# Reshaping a nanobody against CyaY

Our target was CyaY, an iron-sulfur cluster assembly protein from Gammaproteobacteria and the bacterial counterpart of frataxin. The site lay across its beta strands and their adjoining loops, a surface that mixed hydrophobic and polar side chains.

The target sequence was: MTDSEYAQLADNTLFAIEEAVENCSVDIDYENNGGILTLTFANMSKIVINRQPPVQQLWVASKLGGFHFNYVAGQWVSDDKQATELFTVLSQLCSAQACEPVTLTSP

The binder, a nanobody of 117 residues, started as: QVQLAESGGGLVQPGGSLRLSCSASGGLDGIQLVGWYRQAPGKQRELVASIILSVGDMTNYADSVKGRFTISRDNVEKRVYLEMNNLKPEDTAVYYCNADYGNVYYWGQGTQVTVSS

Here is the predicted structure of the unmutated complex.
């Protein structure tokens, strides 16, 4: 995909994550600065989602590990053997760091 | 325009270590994220490590280098380092520093790392 298509797709995805966080039942603070989206939990832990334009990926950093996503067939899918969809991974990480069930859904 | 400079590449035997350095002409102020990328002959460029300077130096690594490579910043020297330990022949590549300011990013010229017996 072109650099412009990637930029649009990545920005739309970060916005979708923000909306999912606002709409979930758990109080998670978020801040987006220049395409680096930071989620902050009550225990002060963080999840950071950022663009990686040169490789056309999204990267997710947390204390539980790092995850790297390629856009494949209309979905962001992790580049590991699990090939897990982005919102599924984010829901797992948010649940762990909030210490309660969190489900983030793509709008 | 920002100028990036990498240094520290070279030839090393398997199991050896190298430390790459990246500096920016204006220092580190304003940089949100630094990434180290590599490209081996005939392969696509891949991101091996990143440090998010704007979010408490949070780091992230490719699975292939995790536990062997460490990315860090030095505020005194105004540099970002990639410490590479236990190097393997598959680590042979040109390594590039990328400084991302949010709306724009810049590449260094690259430094060759060769791991060969």
């Amino acid at each position: 995909m072109t650099d412009s298509e990637y930029a649009q797709l990545a920005d739309n995805t970060l916005f979708a994550i923000e909306e999912a966080v606002e709409n979930c039942s758990v109080d998670i603070d978020y801040e987006n600065n220049g395409g680096i989206l930071t989620l902050t939990f009550a225990n002060m832990s963080k999840i950071v989602i950022n663009r990686q334009p040169p490789v056309q990926q999204l990267w997710v950093a947390s204390k539980l590990g790092g995850f790297h996503f390629n856009y494949v067939a209309g979905q962001w899918v992790s580049d590991d053997k699990q090939a897990t969809e982005l919102f599924t991974v984010l829901s797992q990480l948010c649940s762990a760091q909030a210490c309660e069930p969190v489900t983030l859904t793509s709008p | 325009q920002v100028q990036l400079a990498e240094s520290g590449g070279g030839l090393v035997q398997p199991g050896g270590s190298l430390r790459l350095s990246c500096s920016a002409s204006g220092g580190l102020d304003g940089i949100q994220l630094v990434g180290w990328y590599r490209q081996a002959p005939g392969k696509q460029r891949e991101l091996v490590a990143s440090i998010i300077l704007s979010v408490g130096d949070m780091t992230n690594y490719a699975d292939s280098v995790k536990g062997r490579f460490t990315i860090s910043r030095d505020n005194v020297e105004k540099r970002v380092y990639l410490e590479m330990n236990n190097l393997k022949p598959e680590d042979t590549a040109v390594y590039y520093c990328n400084a991302d300011y949010g709306n724009v990013y810049y590449w260094g010229q690259g430094t060759q790392v060769t791991v060969s017996s």

All the structures and binding effects here were computed, and it would take experiments to confirm them. Residues are numbered sequentially along each chain, without an antibody numbering scheme.

In the starting model, the binder's Gln32 in CDR1 and Ile52 and Met58 in CDR2 covered a patch formed by the target's Ile36, Val48 and Ala61. Framework residues Tyr37, Leu47, Asn60 and Tyr61 met a stretch from the target's Gln52 to its His68, while the binder's Tyr105 and Trp107 lay against a target loop bearing Pro53 and Pro54. Each round made a change to the best design so far, which I'll call the reference.

## Round 1: Ser50His

Given Ser50His, the variant was expected to fall short of the reference in binding. This CDR2 serine had only grazed the target's Gln52 and Trp59. Histidine hydrogen-bonded to the first and packed against the second, and the binder's Met58 reached the target's Ser62. Those added contacts did not explain the setback, though the ring may have been an awkward fit. Serine stayed.

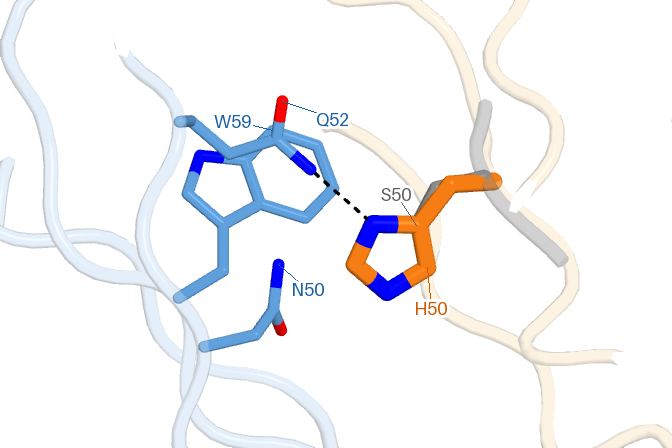
Ser50His is shown with the old side chain in gray, the new one in orange, and the target's Asn50, Gln52 and Trp59 in blue. In every panel, a dashed line is a polar contact in that particular model; only those that persist from model to model count as bonds in the text.

## Round 2: Tyr105Asn

Against the reference, Tyr105Asn was predicted to be far weaker. The CDR3 tyrosine had rested on the target's Pro53 and Pro54, and with asparagine the binder could not be placed reliably. Aromatic rings stack well against prolines, so a small amide probably gave up an important packing surface. The change was dropped.

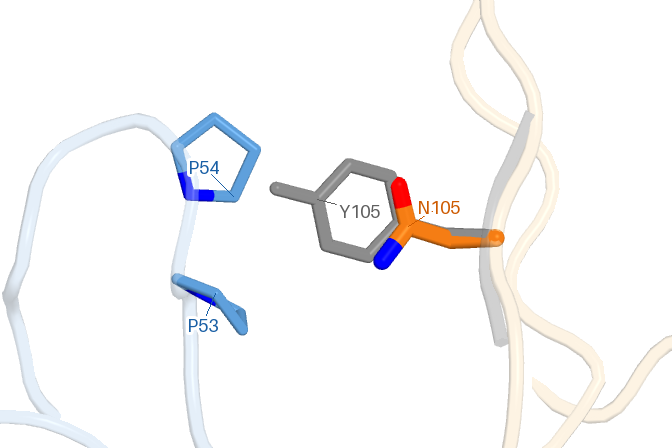
Tyr105Asn is laid onto the earlier design's pose, beside the target's Pro53 and Pro54.

## Round 3: Ile52His

With Ile52His, the binder was expected to bind much worse. Isoleucine in CDR2 had sat against the target's Ile36 and Val48, while the histidine variant had no trustworthy bound arrangement. A polar ring was plausibly a poor partner for those aliphatic side chains, and isoleucine remained.

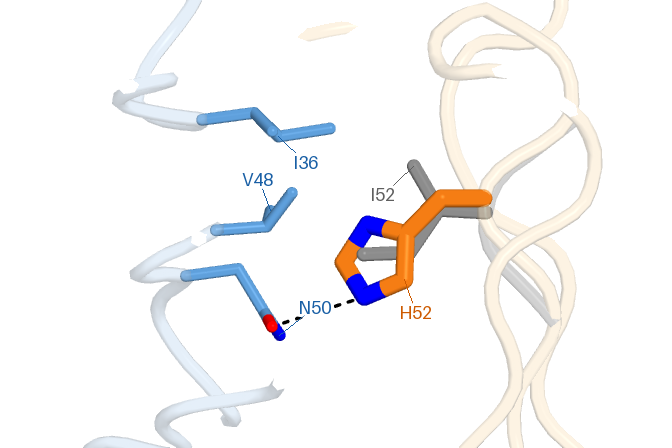
Ile52His is shown with the target's Ile36, Val48 and Asn50.

## Round 4: Asn98Thr

Checked computationally, Asn98Thr looked like a downgrade. The CDR3 asparagine had just brushed the target's Pro54, and threonine made no lasting contact. Elsewhere, the binder's Ile52, Met58 and Asn60 lost their packing on the target's Ile36, Val48 and Ala61, respectively. This suggested that Asn98, which was retained, helped position other parts of the binding surface.

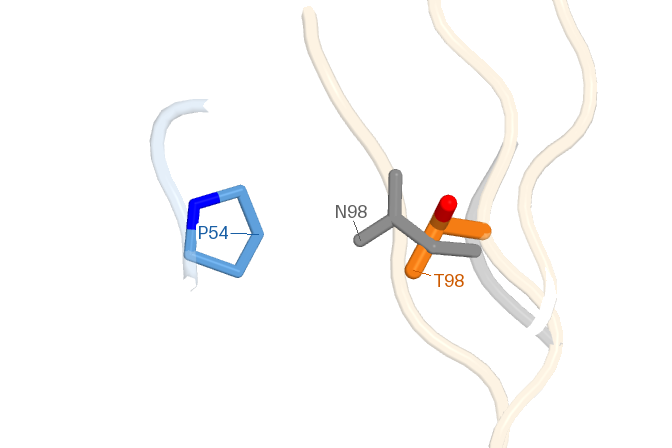
Asn98Thr is shown with the target's Pro54.

## Round 5: Ser54Asp

Built into the reference, Ser54Asp roughly preserved predicted binding. This CDR2 position traded a glancing contact with the target's Ile36 for one with its Asn33. The binder also gained hydrogen bonds from Gln32 to the target's Asn33 backbone and from Ser50 to the target's Gln52, and its Ile52 met the target's Asn50. None of that yielded a clear advantage, so the reference stood.

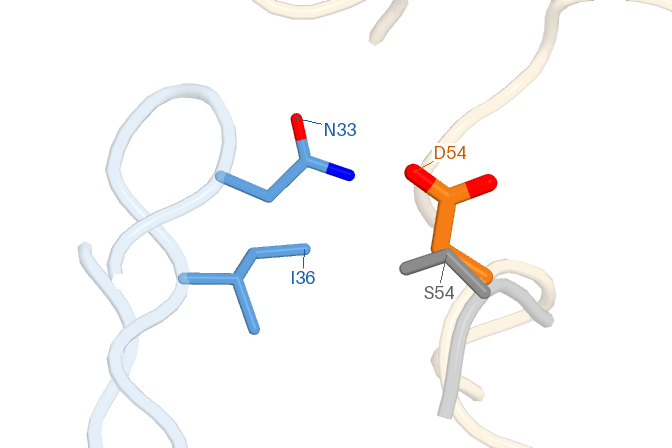
Ser54Asp is shown with the target's Asn33 and Ile36.

## Round 6: Asp100Tyr

For Asp100Tyr, the model expected binding to rise. Aspartate in CDR3 had hardly reached the target's Pro53. Tyrosine packed against the target's Gly34 and Ile36, and hydrogen-bonded to the Gly34 backbone and to Arg51. Glycine leaves the backbone accessible, which probably suited a flat ring tipped with a hydroxyl.

Elsewhere, the binder's Gln32 gained a hydrogen bond to the target's Asn33 backbone and its Met58 met the target's Ser62, although its Tyr105 slipped off the target's Pro54. This variant became the reference.

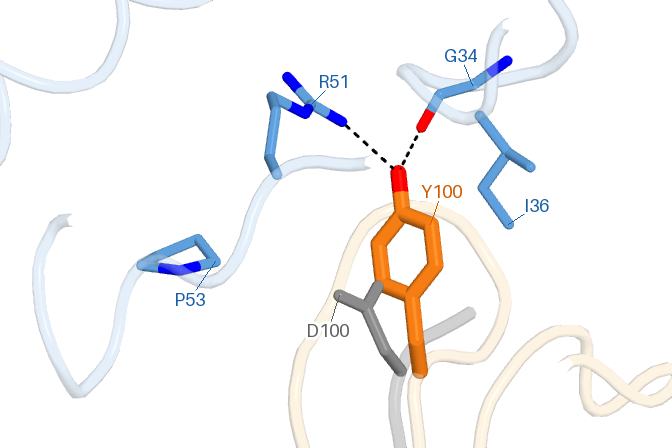
Asp100Tyr is shown with the target's Gly34, Ile36, Arg51 and Pro53.

## Round 7: Leu33His

Given Leu33His, the variant was expected to bind less well than the new reference. The CDR1 leucine had lightly touched the target's Ile36, Asn50, Arg51 and Gln52. Histidine settled against Ile36, but the binder's Ile52 lost its own contact with that residue. The ring may have gained its place at a neighbor's expense, and it was not kept.

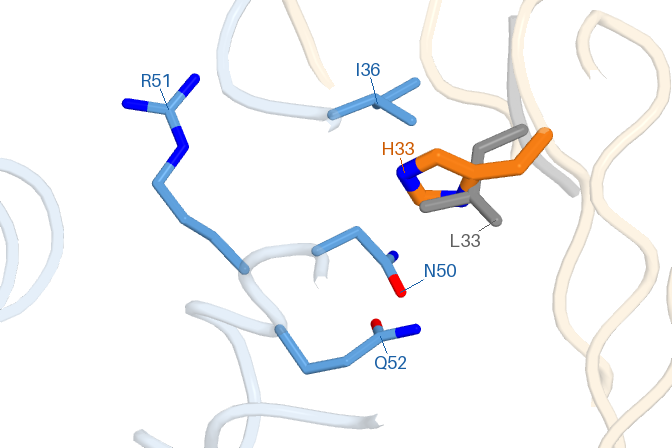
Leu33His is shown with the target's Ile36, Asn50, Arg51 and Gln52.

## Round 8: Leu33Ser

Against the reference, Leu33Ser was computed to be about equivalent. Leucine's light contacts disappeared, and serine made no consistent ones of its own. Taken with the histidine result, this suggested that the position tolerated a smaller side chain more readily than a rigid ring. With nothing gained, leucine stayed.

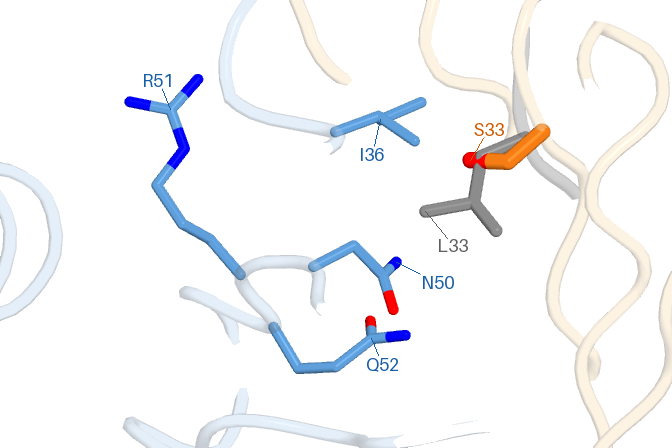
Leu33Ser is shown with the target's Ile36, Asn50, Arg51 and Gln52.

## Round 9: Tyr105Gln

With Tyr105Gln, the binder was predicted to bind far worse. In this reference the tyrosine packed only against the target's Pro53, yet replacing it left no dependable model of the complex. Glutamine is longer than asparagine, but extra reach apparently could not stand in for the ring. The reference was unchanged.

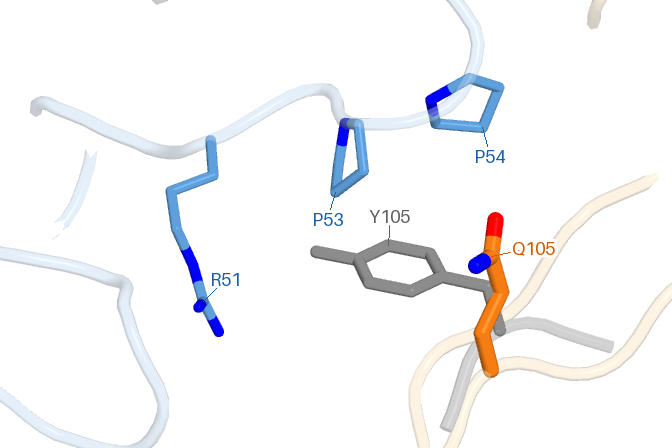
Tyr105Gln is shown with the target's Arg51, Pro53 and Pro54.

## Round 10: Gln32Tyr

In the calculations, Gln32Tyr looked like a step down. The CDR1 glutamine had packed against the target's Ile36 and hydrogen-bonded to its Asn33 backbone. Tyrosine lay against both residues but lost the bond. A flexible amide seemed better suited to that backbone than a larger packing surface, so glutamine was kept.

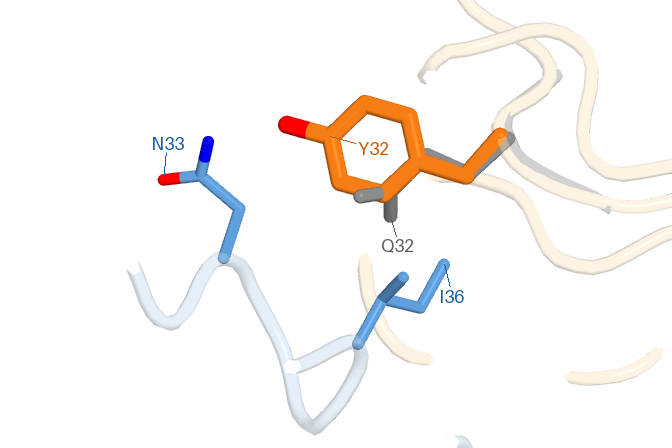
Gln32Tyr is shown with the target's Asn33 and Ile36.

## Round 11: Tyr105Asn

Introduced again, now alongside Tyr100, Tyr105Asn greatly loosened predicted binding. Where tyrosine had leaned on the target's Pro53, asparagine once more left the binder's placement uncertain. The added tyrosine at position 100 had evidently not made this one dispensable, and the change was discarded.

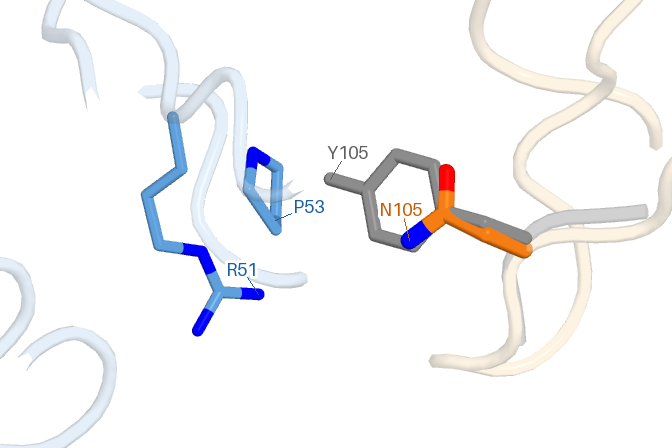
Tyr105Asn is shown with the target's Arg51 and Pro53.

## Round 12: Tyr105Asp

For Tyr105Asp, the model expected binding to fall steeply. Tyrosine's packing against the target's Pro53 gave way to a complex too uncertain to interpret. You might imagine aspartate pairing with the target's nearby Arg51, but nothing supported that. A small, charged group was probably a poor cover for proline, and tyrosine stayed.

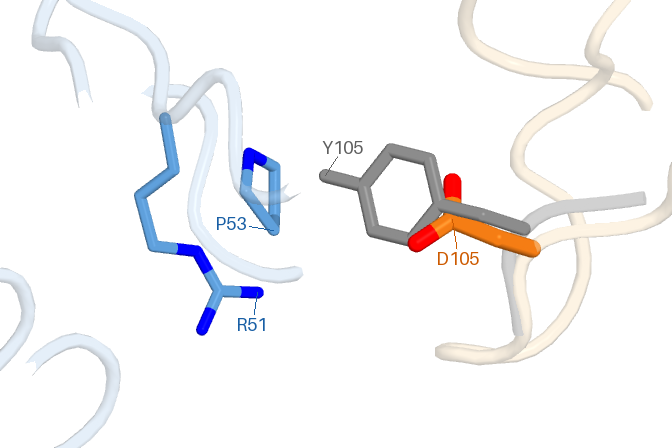
Tyr105Asp is shown with the target's Arg51 and Pro53.

## Round 13: Tyr105Leu

Given Tyr105Leu, the variant was expected to fall far short of the reference. Leucine could in principle have offered the target's Pro53 a nonpolar surface, yet it too produced no convincing complex and was set aside. Hydrophobicity alone therefore seemed insufficient. The flat ring was the likely requirement, although no other aromatic residue was tried, so a role for the hydroxyl remained open.

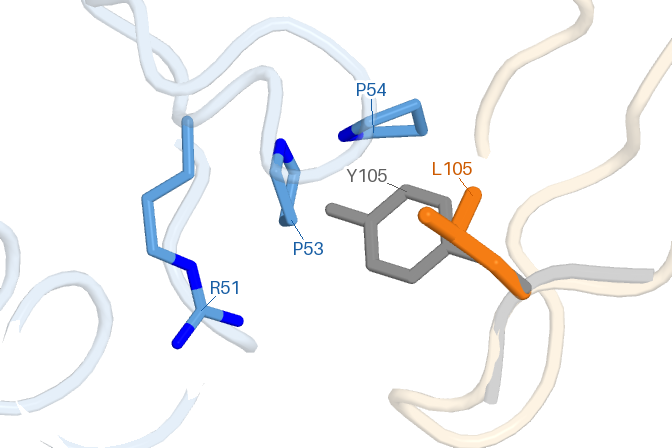
Tyr105Leu is laid onto the earlier design's pose, beside the target's Arg51, Pro53 and Pro54.

## Round 14: Ile52Tyr

Against the reference, Ile52Tyr was predicted to be much weaker. Tyrosine kept isoleucine's contact with the target's Val48, lost Ile36, and packed against Asn50 and Ala61, with a hydrogen bond to Asn50. The binder's Tyr105 also bonded to the target's Arg51 backbone. Despite these additions, the result echoed histidine's, suggesting that this hydrophobic patch preferred a compact aliphatic partner. Isoleucine remained.

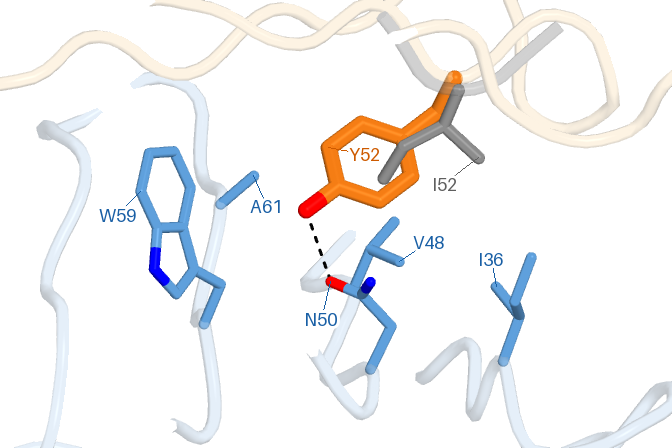
Ile52Tyr is shown with the target's Ile36, Val48, Asn50, Trp59 and Ala61.

## Round 15: Tyr100Trp

With Tyr100Trp, the binder was expected to bind far worse. Tryptophan still hydrogen-bonded to the target's Gly34 backbone, but lost tyrosine's packing on Gly34 and Ile36 and its bond to Arg51. The binder's Gln32 also came away from the target's Ile36. The larger ring system probably could not lie where tyrosine had, and it was not carried forward.

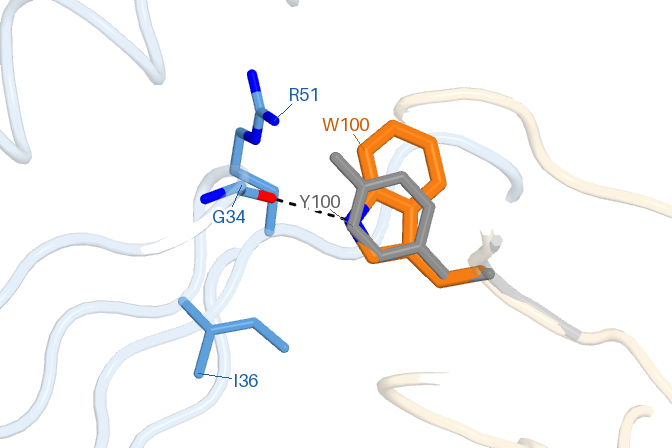
Tyr100Trp is shown with the target's Gly34, Ile36 and Arg51.

## Round 16: Ser50Thr

Checked computationally, Ser50Thr looked like an upgrade. Where serine had only skimmed the target's Gln52 and Trp59, threonine packed against Trp59. Its extra methyl group plausibly filled a small gap beside the indole ring. Histidine had also reached Trp59 and fared worse, so the benefit seemed to depend on making that contact with little added bulk. This variant, still carrying Tyr100, became the reference.

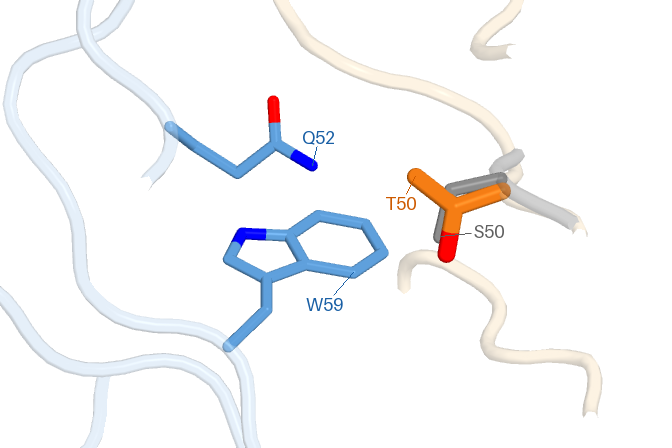
Ser50Thr is shown with the target's Gln52 and Trp59.

## Round 17: Ser54Leu

Built into that reference, Ser54Leu left predicted binding about the same. Serine had made only slight contact with the target's Ile36, whereas leucine packed against both Asn33 and Ile36. However, the binder's Gln32 lost its hold on that same isoleucine, so the gain and loss may have canceled. Serine was retained.

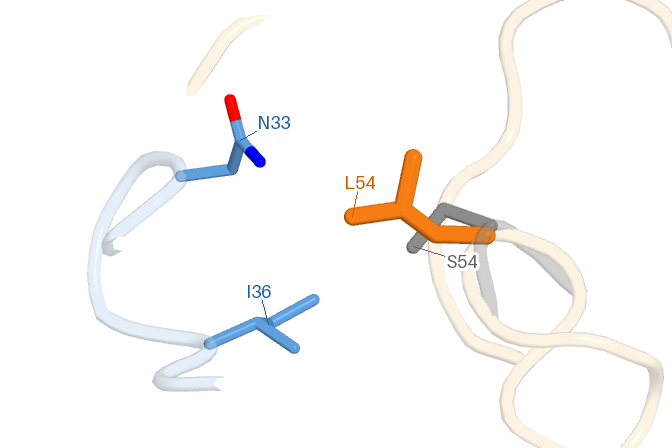
Ser54Leu is shown with the target's Asn33 and Ile36.

## Round 18: Tyr100Phe

For Tyr100Phe, the model expected binding to fall. Phenylalanine preserved the packing against the target's Gly34 and Ile36 but lost the hydrogen bonds to the Gly34 backbone and Arg51. Because the side chains differ only by a hydroxyl, this was the cleanest indication that those bonds contributed. Tyrosine stayed.

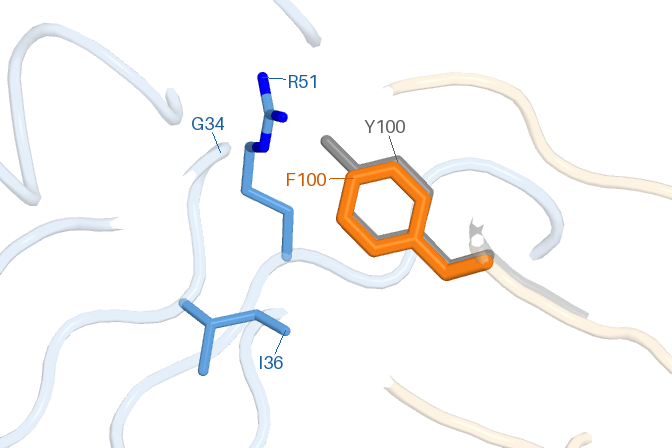
Tyr100Phe is shown with the target's Gly34, Ile36 and Arg51.

## The final design: Ser50Thr/Asp100Tyr

The best design carried Ser50Thr/Asp100Tyr. It was predicted to bind far better than the starting nanobody, and its interface was modelled with confidence.

Its sequence was: QVQLAESGGGLVQPGGSLRLSCSASGGLDGIQLVGWYRQAPGKQRELVATIILSVGDMTNYADSVKGRFTISRDNVEKRVYLEMNNLKPEDTAVYYCNAYYGNVYYWGQGTQVTVSS

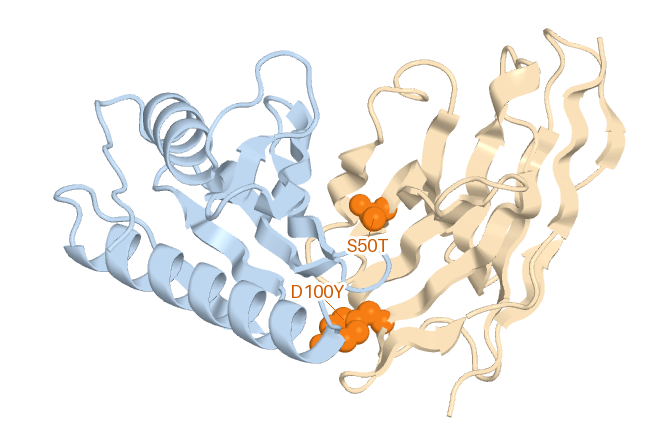
The whole final complex is shown with the target in pale blue, the binder in pale orange, and the Ser50Thr/Asp100Tyr side chains as orange spheres.

## What CyaY wanted from a binder

So what did the predictions favor? In CDR3, they favored tyrosine at binder position 105, against the target's Pro53, and at position 100, where the ring covered the target's Gly34 and Ile36 and the hydroxyl supplied hydrogen bonds. Over the strands they favored compact, branched side chains, with the binder's Ile52 on the target's Val48 and its Thr50 on the target's Trp59. They also favored keeping the binder's Gln32 and Asn98, although in the final model Gln32 showed only its packing on the target's Ile36, and Asn98 seemed to act indirectly.

Much of the remaining interface came from the binder's Tyr37, Leu47, Val55, Met58, Asn60, Tyr61 and Trp107. These were never varied, so their preferences stayed unknown, as did any cost of the binder's Asp63 lying near the target's similarly charged Asp79.

The predictions argued against amides, aspartate or leucine at binder position 105, histidine or tyrosine at 52, histidine at 33 or 50, tyrosine at 32, and enlarging the ring or removing the hydroxyl at 100. Position 54 accepted either aspartate or leucine without benefit. Extra contacts alone were a poor guide, and the favored side chains were those that appeared to match the space and chemistry the target offered.